Reading a nanobody interface, one mutant at a time: a DeoR family transcriptional regulator from Mesotoga

The target is a DeoR family transcriptional regulator from unclassified Mesotoga, possibly one domain of it: MPGLTPRQQQIVEFVMKNGSITNEQCRELTKVSKATATRDLADLVEKRVLDQKGKSKKTSYYTLVSHNES
The binder is a nanobody, and this starting sequence is the first template: QVQLVESGGGLVQAGGSLRLSCAASGFTIRNSVVRWYRQAPGKEREWVAAINVRLGLIYYADSVKGRFTISRDNAKNTVYLQMNSLKPEDTAVYYCNVERLSRDGPGDHYWGQGTQVTVSA

Here is the predicted structure of the unmutated complex.
Amino acid sequence: MPGLTPRQQQIVEFVMKNGSITNEQCRELTKVSKATATRDLADLVEKRVLDQKGKSKKTSYYTLVSHNES
Amino acid sequence: QVQLVESGGGLVQAGGSLRLSCAASGFTIRNSVVRWYRQAPGKEREWVAAINVRLGLIYYADSVKGRFTISRDNAKNTVYLQMNSLKPEDTAVYYCNVERLSRDGPGDHYWGQGTQVTVSA
Repeated sequence: MPGLTPRQQQIVEFVMKNGSITNEQCRELTKVSKATATRDLADLVEKRVLDQKGKSKKTSYYTLVSHNES
Repeated sequence: QVQLVESGGGLVQAGGSLRLSCAASGFTIRNSVVRWYRQAPGKEREWVAAINVRLGLIYYADSVKGRFTISRDNAKNTVYLQMNSLKPEDTAVYYCNVERLSRDGPGDHYWGQGTQVTVSA
């Protein structure tokens, strides 16, 4: 995807493979701080690549954005 | 009704090629992620490749990069796995999984029945 950093490409690949990613999984995958993982994931949401789901911060996870379908 | 039909498996010599198909009916796969997995006897199921059908975003497992190509045909509502330069290590039952993406929660997953690929030395 254009406009993604190599680290963000890693994150998207993980989601493509596994269906979802949490902040913890992102930190383990890319070996960054919680703050950096949060920024990476937020940027992917802002770019409409990922969608944040879950009922609370503790149960939050990220999936690929669903485009509307009939 | 939703149906997912796999085809294209068979017996082939090392160095040969096969094309697997994963055809969906009852919904359009355009808002889906399609994943191929394989499982050899006595081994864990292994992810092989994935495509986000709408975006054309594609990823491969390291063991198949450069040899396998995933593609889509939206008119036929079908995803393909072209397998070239096959090795005996590629012998497995291959499964297609379709995740219908959802706005509001986890997507629904559908599985094919599996198709046997056997690569002889």
Structures and outcomes alike are computed, not measured: each effect comes from comparing the modelled interfaces of a mutant and its template, and whether any of these designs really binds is unknown. Residues are numbered sequentially along each chain shown.

Does N52S together with R54G improve complementarity at the interface with the target? Both positions are in CDR2. In the template, N52 lies against the target's M16 and R54 against its H67.
Prediction: Yes, binding improves. S52 keeps the contact with M16, while G54 only grazes H67, and the backbone hydrogen bond from the binder's L101 to S66 disappears. These contacts don't explain the gain. Both mutations enter the template.

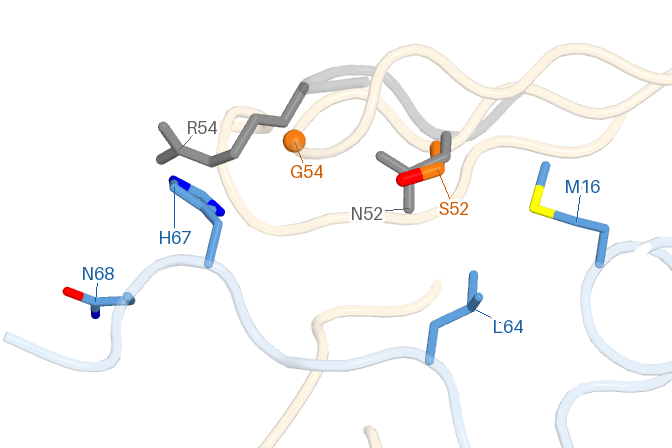
N52S and R54G near the target's M16, L64, H67 and N68, with the old side chains in gray, the new ones in orange and the target's residues in blue. Dashes in these pictures mark polar contacts in a single prediction; only those that persist from model to model count as bonds in the text.

Would you be able to tell me whether I51Y, L55V and R103K damage the interface between this binder and the target? In CDR2, I51 brushes M16 and L55 rests on V65. In CDR3, R103 lies along E69.
Prediction: Yes, binding likely suffers. Y51 still only brushes M16, V55 has just a light touch on V65, and K103 leaves E69 for glancing contacts with K53 and S66. The binder's V33 also loses M16. Valine is smaller than leucine, which may be why V65 is less well covered. The template stays as it was.

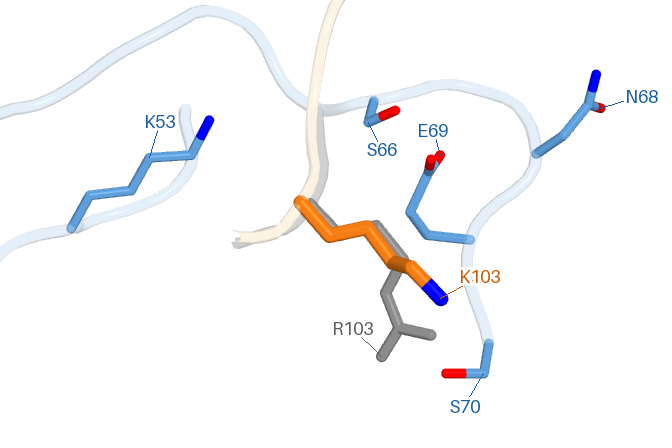
R103K, with the target's K53, S66, N68, E69 and S70.

Suppose L55V, L101M and P106D were introduced into the binder. What would happen to its binding? L55 in CDR2 covers V65. In CDR3, L101 sits against L64 and S66, and P106 lightly meets Y61.
Prediction: It would probably weaken, and by a lot. The model finds no placement it trusts for this mutant, so there are no new contacts to read. P106D puts a charge where an uncharged ring sat beside Y61, a plausible problem, but nothing here separates the three mutations. The template is unchanged.

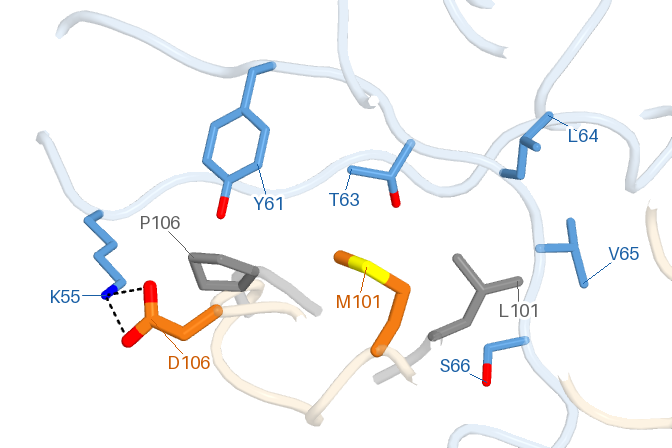
L101M and P106D, with the target's K55, Y61, T63, L64, V65 and S66.

Can you please tell me, is the mutant with G54E, Y59N and L101I better, worse, or the same as the template for binding the target? In CDR2, G54 grazes H67 and Y59 covers V12, E13 and M16. L101, in CDR3, lies on L64 and S66.
Prediction: Much worse. E54 gains a hydrogen bond to H67, and I101 keeps its contacts and adds backbone hydrogen bonds to S66 and N68. N59, however, reaches only E13. The binder's N31 loses its hydrogen bonds to S66 and to the backbone of H67, and V33 loses M16. Asparagine is smaller than tyrosine and not aromatic, so it probably covers V12 and M16 poorly. The template stands.

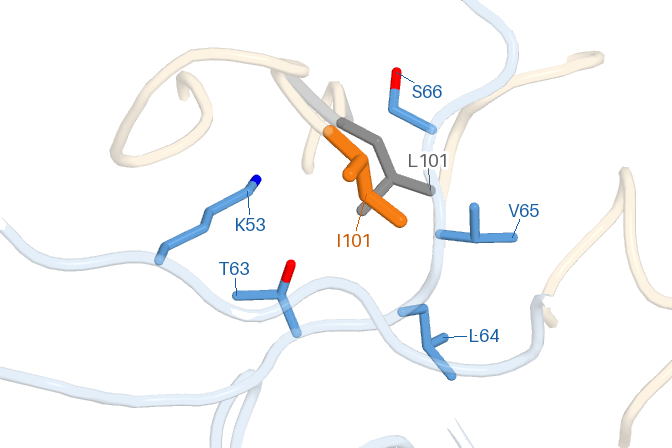
L101I, with the target's K53, T63, L64, V65 and S66.

Would the mutant with L57P, D104Y and G105S be preferred over the template for engaging the target? L57, in CDR2, nestles against M1 and M16. In CDR3, D104 has no steady contact, and G105 makes a backbone hydrogen bond to K53.
Prediction: No, the template binds far better. The mutant has no reliable modelled pose, so its contacts can't be compared. Proline restricts the backbone and is smaller than leucine, so L57P may disturb the loop, though the other two mutations could share the blame. The template carries on.

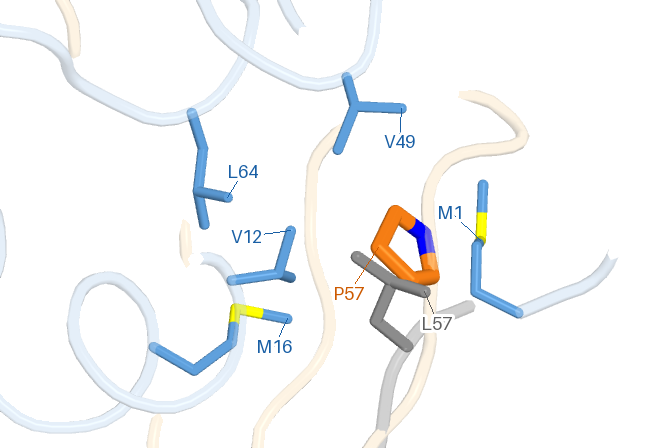
L57P, with the target's M1, V12, M16, V49 and L64.

Does the CDR3 trio E99Q, D104Y and H109N confer improved recognition of the target? E99 grazes G19, while D104 and H109 make no steady contact.
Prediction: No; recognition is essentially unaffected. Q99 hydrogen-bonds to the backbone of G19 and lies against it, Y104 brushes K53, and N109 still touches nothing steadily. Elsewhere, the binder's Y37 gains a hydrogen bond to the backbone of K17, and P106 settles on Y61. The contacts don't explain why these additions bring no gain. None of the three is carried forward.

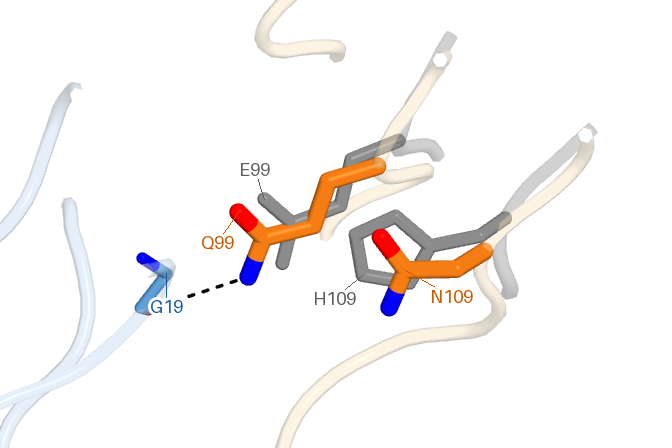
E99Q and H109N, with the target's G19.

Does another CDR3 combination, E99Q, S102N and G107S, improve complementarity at the interface with the target? E99 grazes G19, S102 makes a backbone hydrogen bond to K53, and G107 has no steady contact.
Prediction: Yes, binding improves. Q99 again hydrogen-bonds to the backbone of G19 and lies against it, N102 keeps the backbone bond to K53, and S107 lightly meets T63. The binder's N31 gives up its hydrogen bond to S66 and its packing there. Glutamine's neutral amide may suit G19, but the gain belongs to the trio. All three mutations join N52S and R54G in the template.

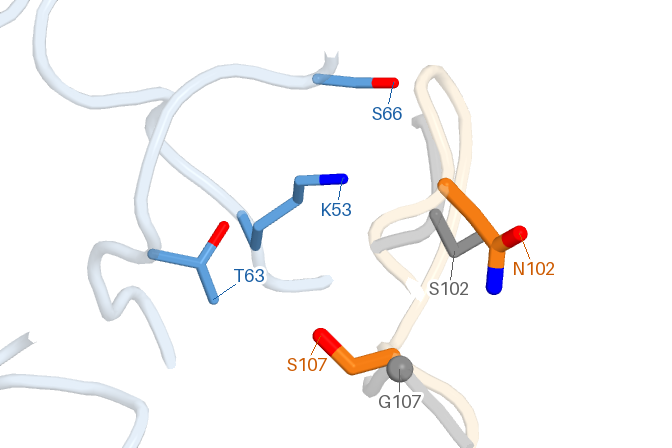
S102N and G107S, with the target's K53, T63 and S66.

Would you be able to tell me whether Y59N, R103N and D104S damage the interface between this binder and the target? In the new template, Y59 of CDR2 covers E13 and M16. In CDR3, R103 lies against N68, and D104 has no steady contact.
Prediction: Yes, binding likely suffers. N59 keeps E13 but loses M16, N103 only brushes D51 and S66, and S104 remains without a steady contact. The binder's L55 shifts from V65 to L64, and V33 loses M16. Asparagine's smaller side chain probably leaves M16 less covered than tyrosine does. The template holds.

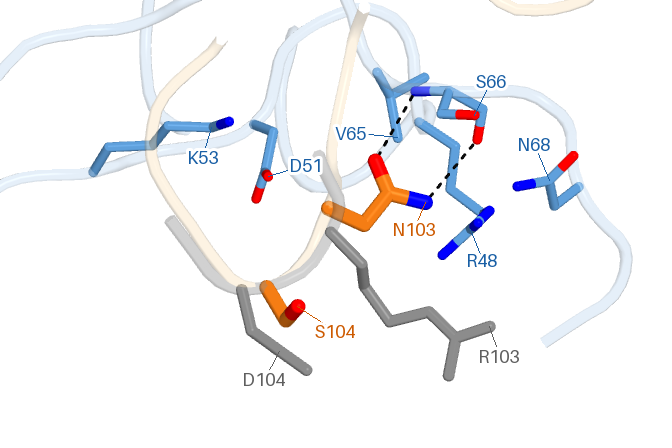
R103N and D104S, with the target's R48, D51, K53, V65, S66 and N68.

Suppose R35Y, G54A and S107T were introduced into the binder. What would happen to its binding? R35, in CDR1, hydrogen-bonds to the backbone of V15, M16 and K17 and lies along K17. G54 in CDR2 grazes H67, and S107 in CDR3 grazes T63.
Prediction: It would probably weaken greatly. No trustworthy pose emerges. Tyrosine lacks arginine's charge and has fewer hydrogen-bonding groups, so it probably can't replace R35's bonds, though the other two mutations came along. The template is kept.

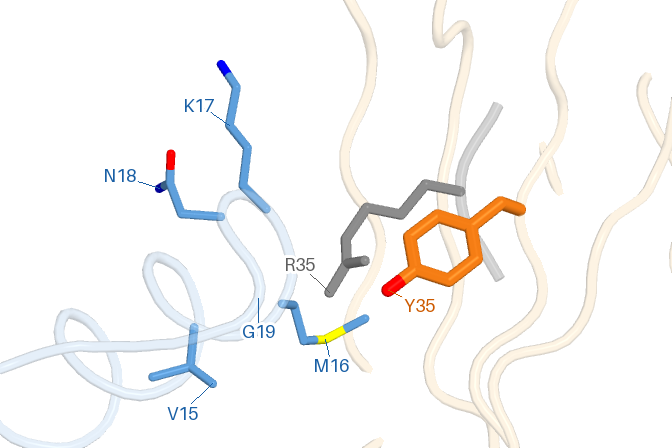
R35Y, with the target's V15, M16, K17, N18 and G19.

Can you please tell me, is the mutant with V33W and I51M better, worse, or the same as the template for binding the target? V33, in CDR1, touches M16 and L64, and I51, in CDR2, brushes M16.
Prediction: Far worse. The model can't place this mutant with confidence. Tryptophan is much larger than valine and may not fit the same space, but I51M is not ruled out as a contributor. The template is unchanged.

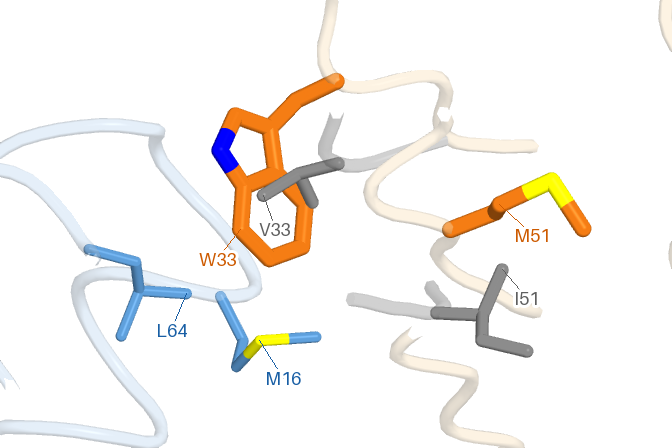
V33W and I51M, with the target's M16 and L64.

Would the mutant with I58F, R103E and S107G be preferred over the template for engaging the target? I58, in CDR2, brushes M16. In CDR3, R103 lies against N68 and S107 grazes T63.
Prediction: No, the template binds far better. F58 still only brushes M16, E103 has glancing contacts with K53, S66 and N68, and G107 loses T63. The binder's N31 regains packing against S66, but R35 loses its hydrogen bond to the backbone of V15. Glutamate is shorter than arginine, which may explain the thinner contact with N68. The template remains.

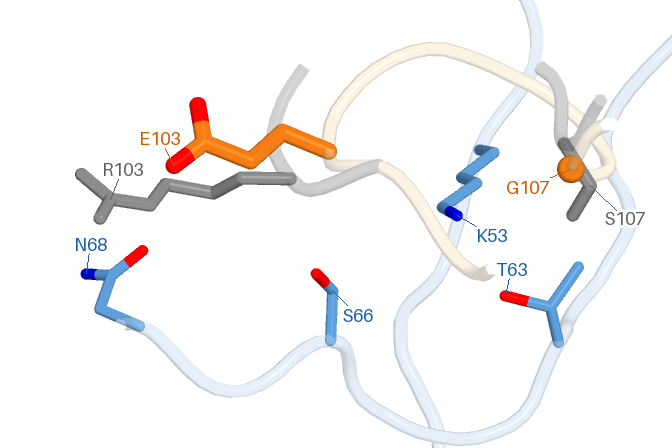
R103E and S107G, with the target's K53, T63, S66 and N68.

Does V33F with Q99V confer improved recognition of the target? V33, in CDR1, contacts M16 and L64. Q99, in CDR3, hydrogen-bonds to the backbone of G19 and lies against it.
Prediction: No, recognition worsens sharply. The mutant's pose is too uncertain to read. Valine's side chain can't form hydrogen bonds, so Q99V would remove the one to G19, while V33F adds bulk; their shares can't be separated. The template stays.

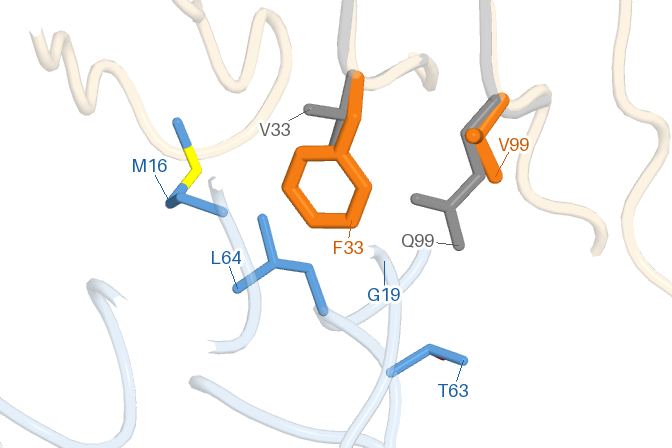
V33F and Q99V laid onto the earlier design's pose, with the target's M16, G19, T63 and L64.

Does L55Y with N102S improve complementarity at the interface with the target? L55, in CDR2, covers V65, and N102, in CDR3, makes a backbone hydrogen bond to K53.
Prediction: No, binding worsens. Y55 spreads over L64, V65 and H67, S102 keeps the bond to K53, and the binder's N31 recovers both its hydrogen bond to S66 and its packing there. V33 loses L64. More contacts are gained than lost, so they don't explain the decline. The template is retained.

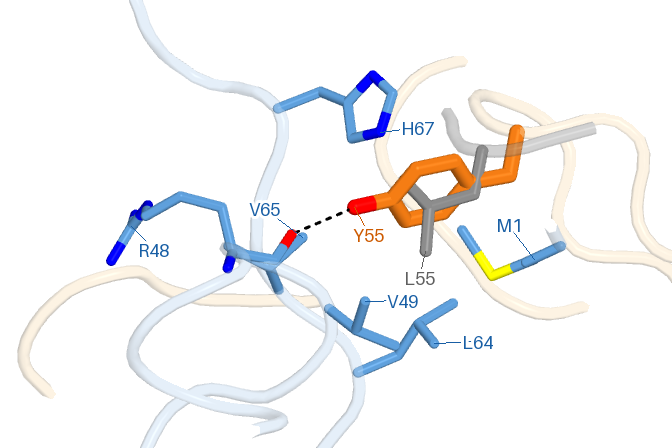
L55Y, with the target's M1, R48, V49, L64, V65 and H67.

Would you be able to tell me whether V33S and R35N, both in CDR1, damage the interface between this binder and the target? V33 meets M16 and L64. R35 hydrogen-bonds to the backbone of V15, M16 and K17 and lies along K17.
Prediction: Yes, binding likely suffers badly. No confident placement results. Serine is less apolar than valine, and asparagine is shorter than arginine and uncharged, so both swaps plausibly hurt. The template is unaltered.

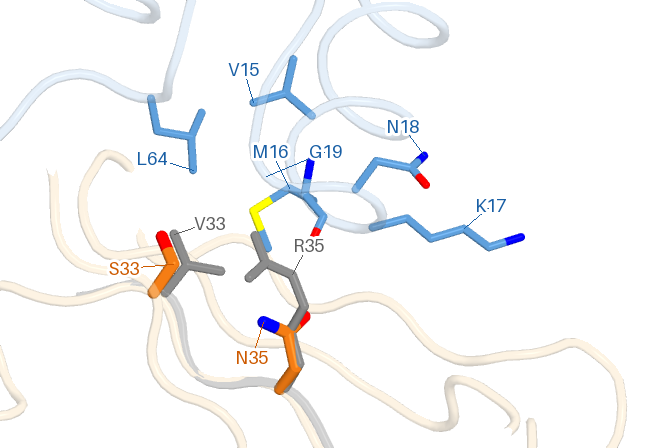
V33S and R35N laid onto the earlier design's pose, with the target's V15, M16, K17, N18, G19 and L64.

Suppose L57I and Q99R were introduced into the binder. What would happen to its binding? L57, in CDR2, sits against M1 and M16. Q99, in CDR3, hydrogen-bonds to the backbone of G19 and lies against it.
Prediction: It would probably weaken severely. Again the modelled pose is unreliable. Arginine is larger than glutamine and charged, so it may not fit beside G19, though L57I could also contribute. The template goes forward unchanged.

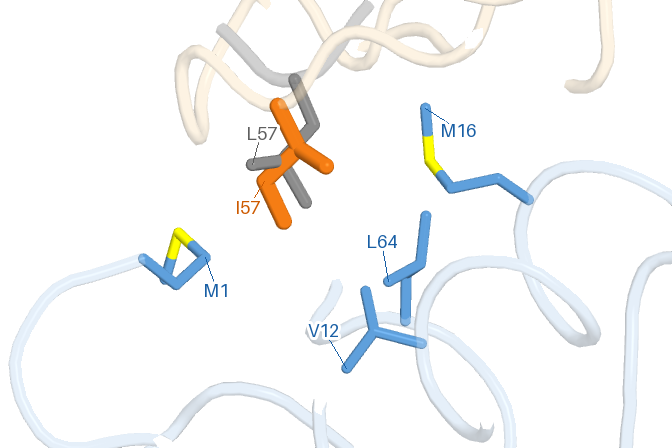
L57I, with the target's M1, V12, M16 and L64.

Can you please tell me, is the mutant with S52D, Y59K and N102S better, worse, or the same as the template for binding the target? In CDR2, S52 touches M16 and Y59 covers E13 and M16. N102, in CDR3, makes a backbone hydrogen bond to K53.
Prediction: Far worse. D52, K59 and S102 all keep those contacts. The binder's N31 regains S66 but loses its packing on H67, and V33 loses both M16 and L64. S52D places a charge against apolar M16, a likely cost, but not one isolated here. The template is not replaced.

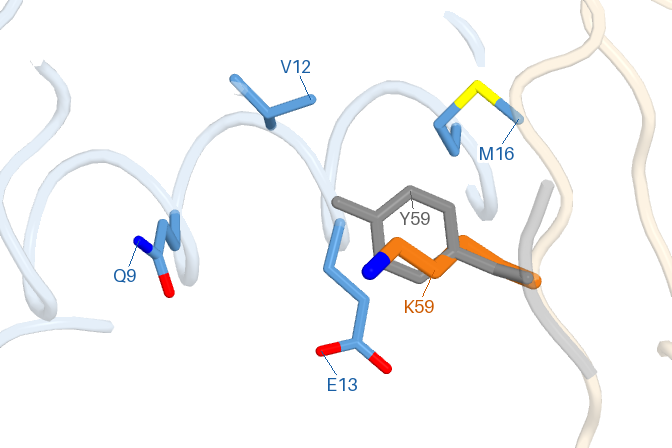
Y59K, with the target's Q9, V12, E13 and M16.

The best design overall is therefore the mutant that adds E99Q, S102N and G107S to N52S and R54G. It is predicted to bind far better than the start, with a moderately confident interface: QVQLVESGGGLVQAGGSLRLSCAASGFTIRNSVVRWYRQAPGKEREWVAAISVGLGLIYYADSVKGRFTISRDNAKNTVYLQMNSLKPEDTAVYYCNVQRLNRDGPSDHYWGQGTQVTVSA

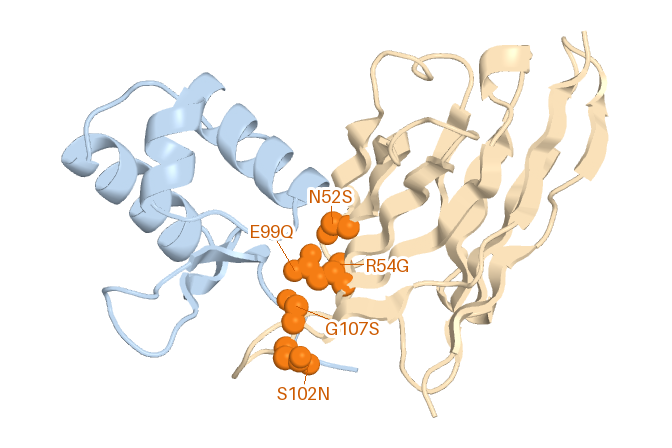
The whole final complex, with the target in pale blue, the binder in pale orange, and the side chains changed from the start (N52S, R54G, E99Q, S102N and G107S) as orange spheres.

What does this target want from a binder? The predictions favor a compact apolar patch around the target's M16. V33 suits it: W, F and S all appear in much weaker mutants. Y59 should stay aromatic, since N and K both accompany losses, and L57 should stay leucine, given the poor showing of P and I. L55 also looks worth keeping over V65, as neither V nor Y helps.

Around that patch, the predictions favor R35, whose side chain bonds to the backbone of V15, M16 and K17; Y and N both fare badly there. At 99, a neutral glutamine beside G19 looks better than V or R, though E99Q brings no gain in one of its two combinations. R103 is best left alone, since K, N and E all come with losses. Small residues at 52 and 54 belong to the best design, as does N102, although its contact with K53 comes from the backbone and survives a change to serine.

Avoid bulk or polarity at 33, proline at 57 and charge at 52. Nearly all these mutations were tested in groups, so treat each lesson as a strong hint, not proof.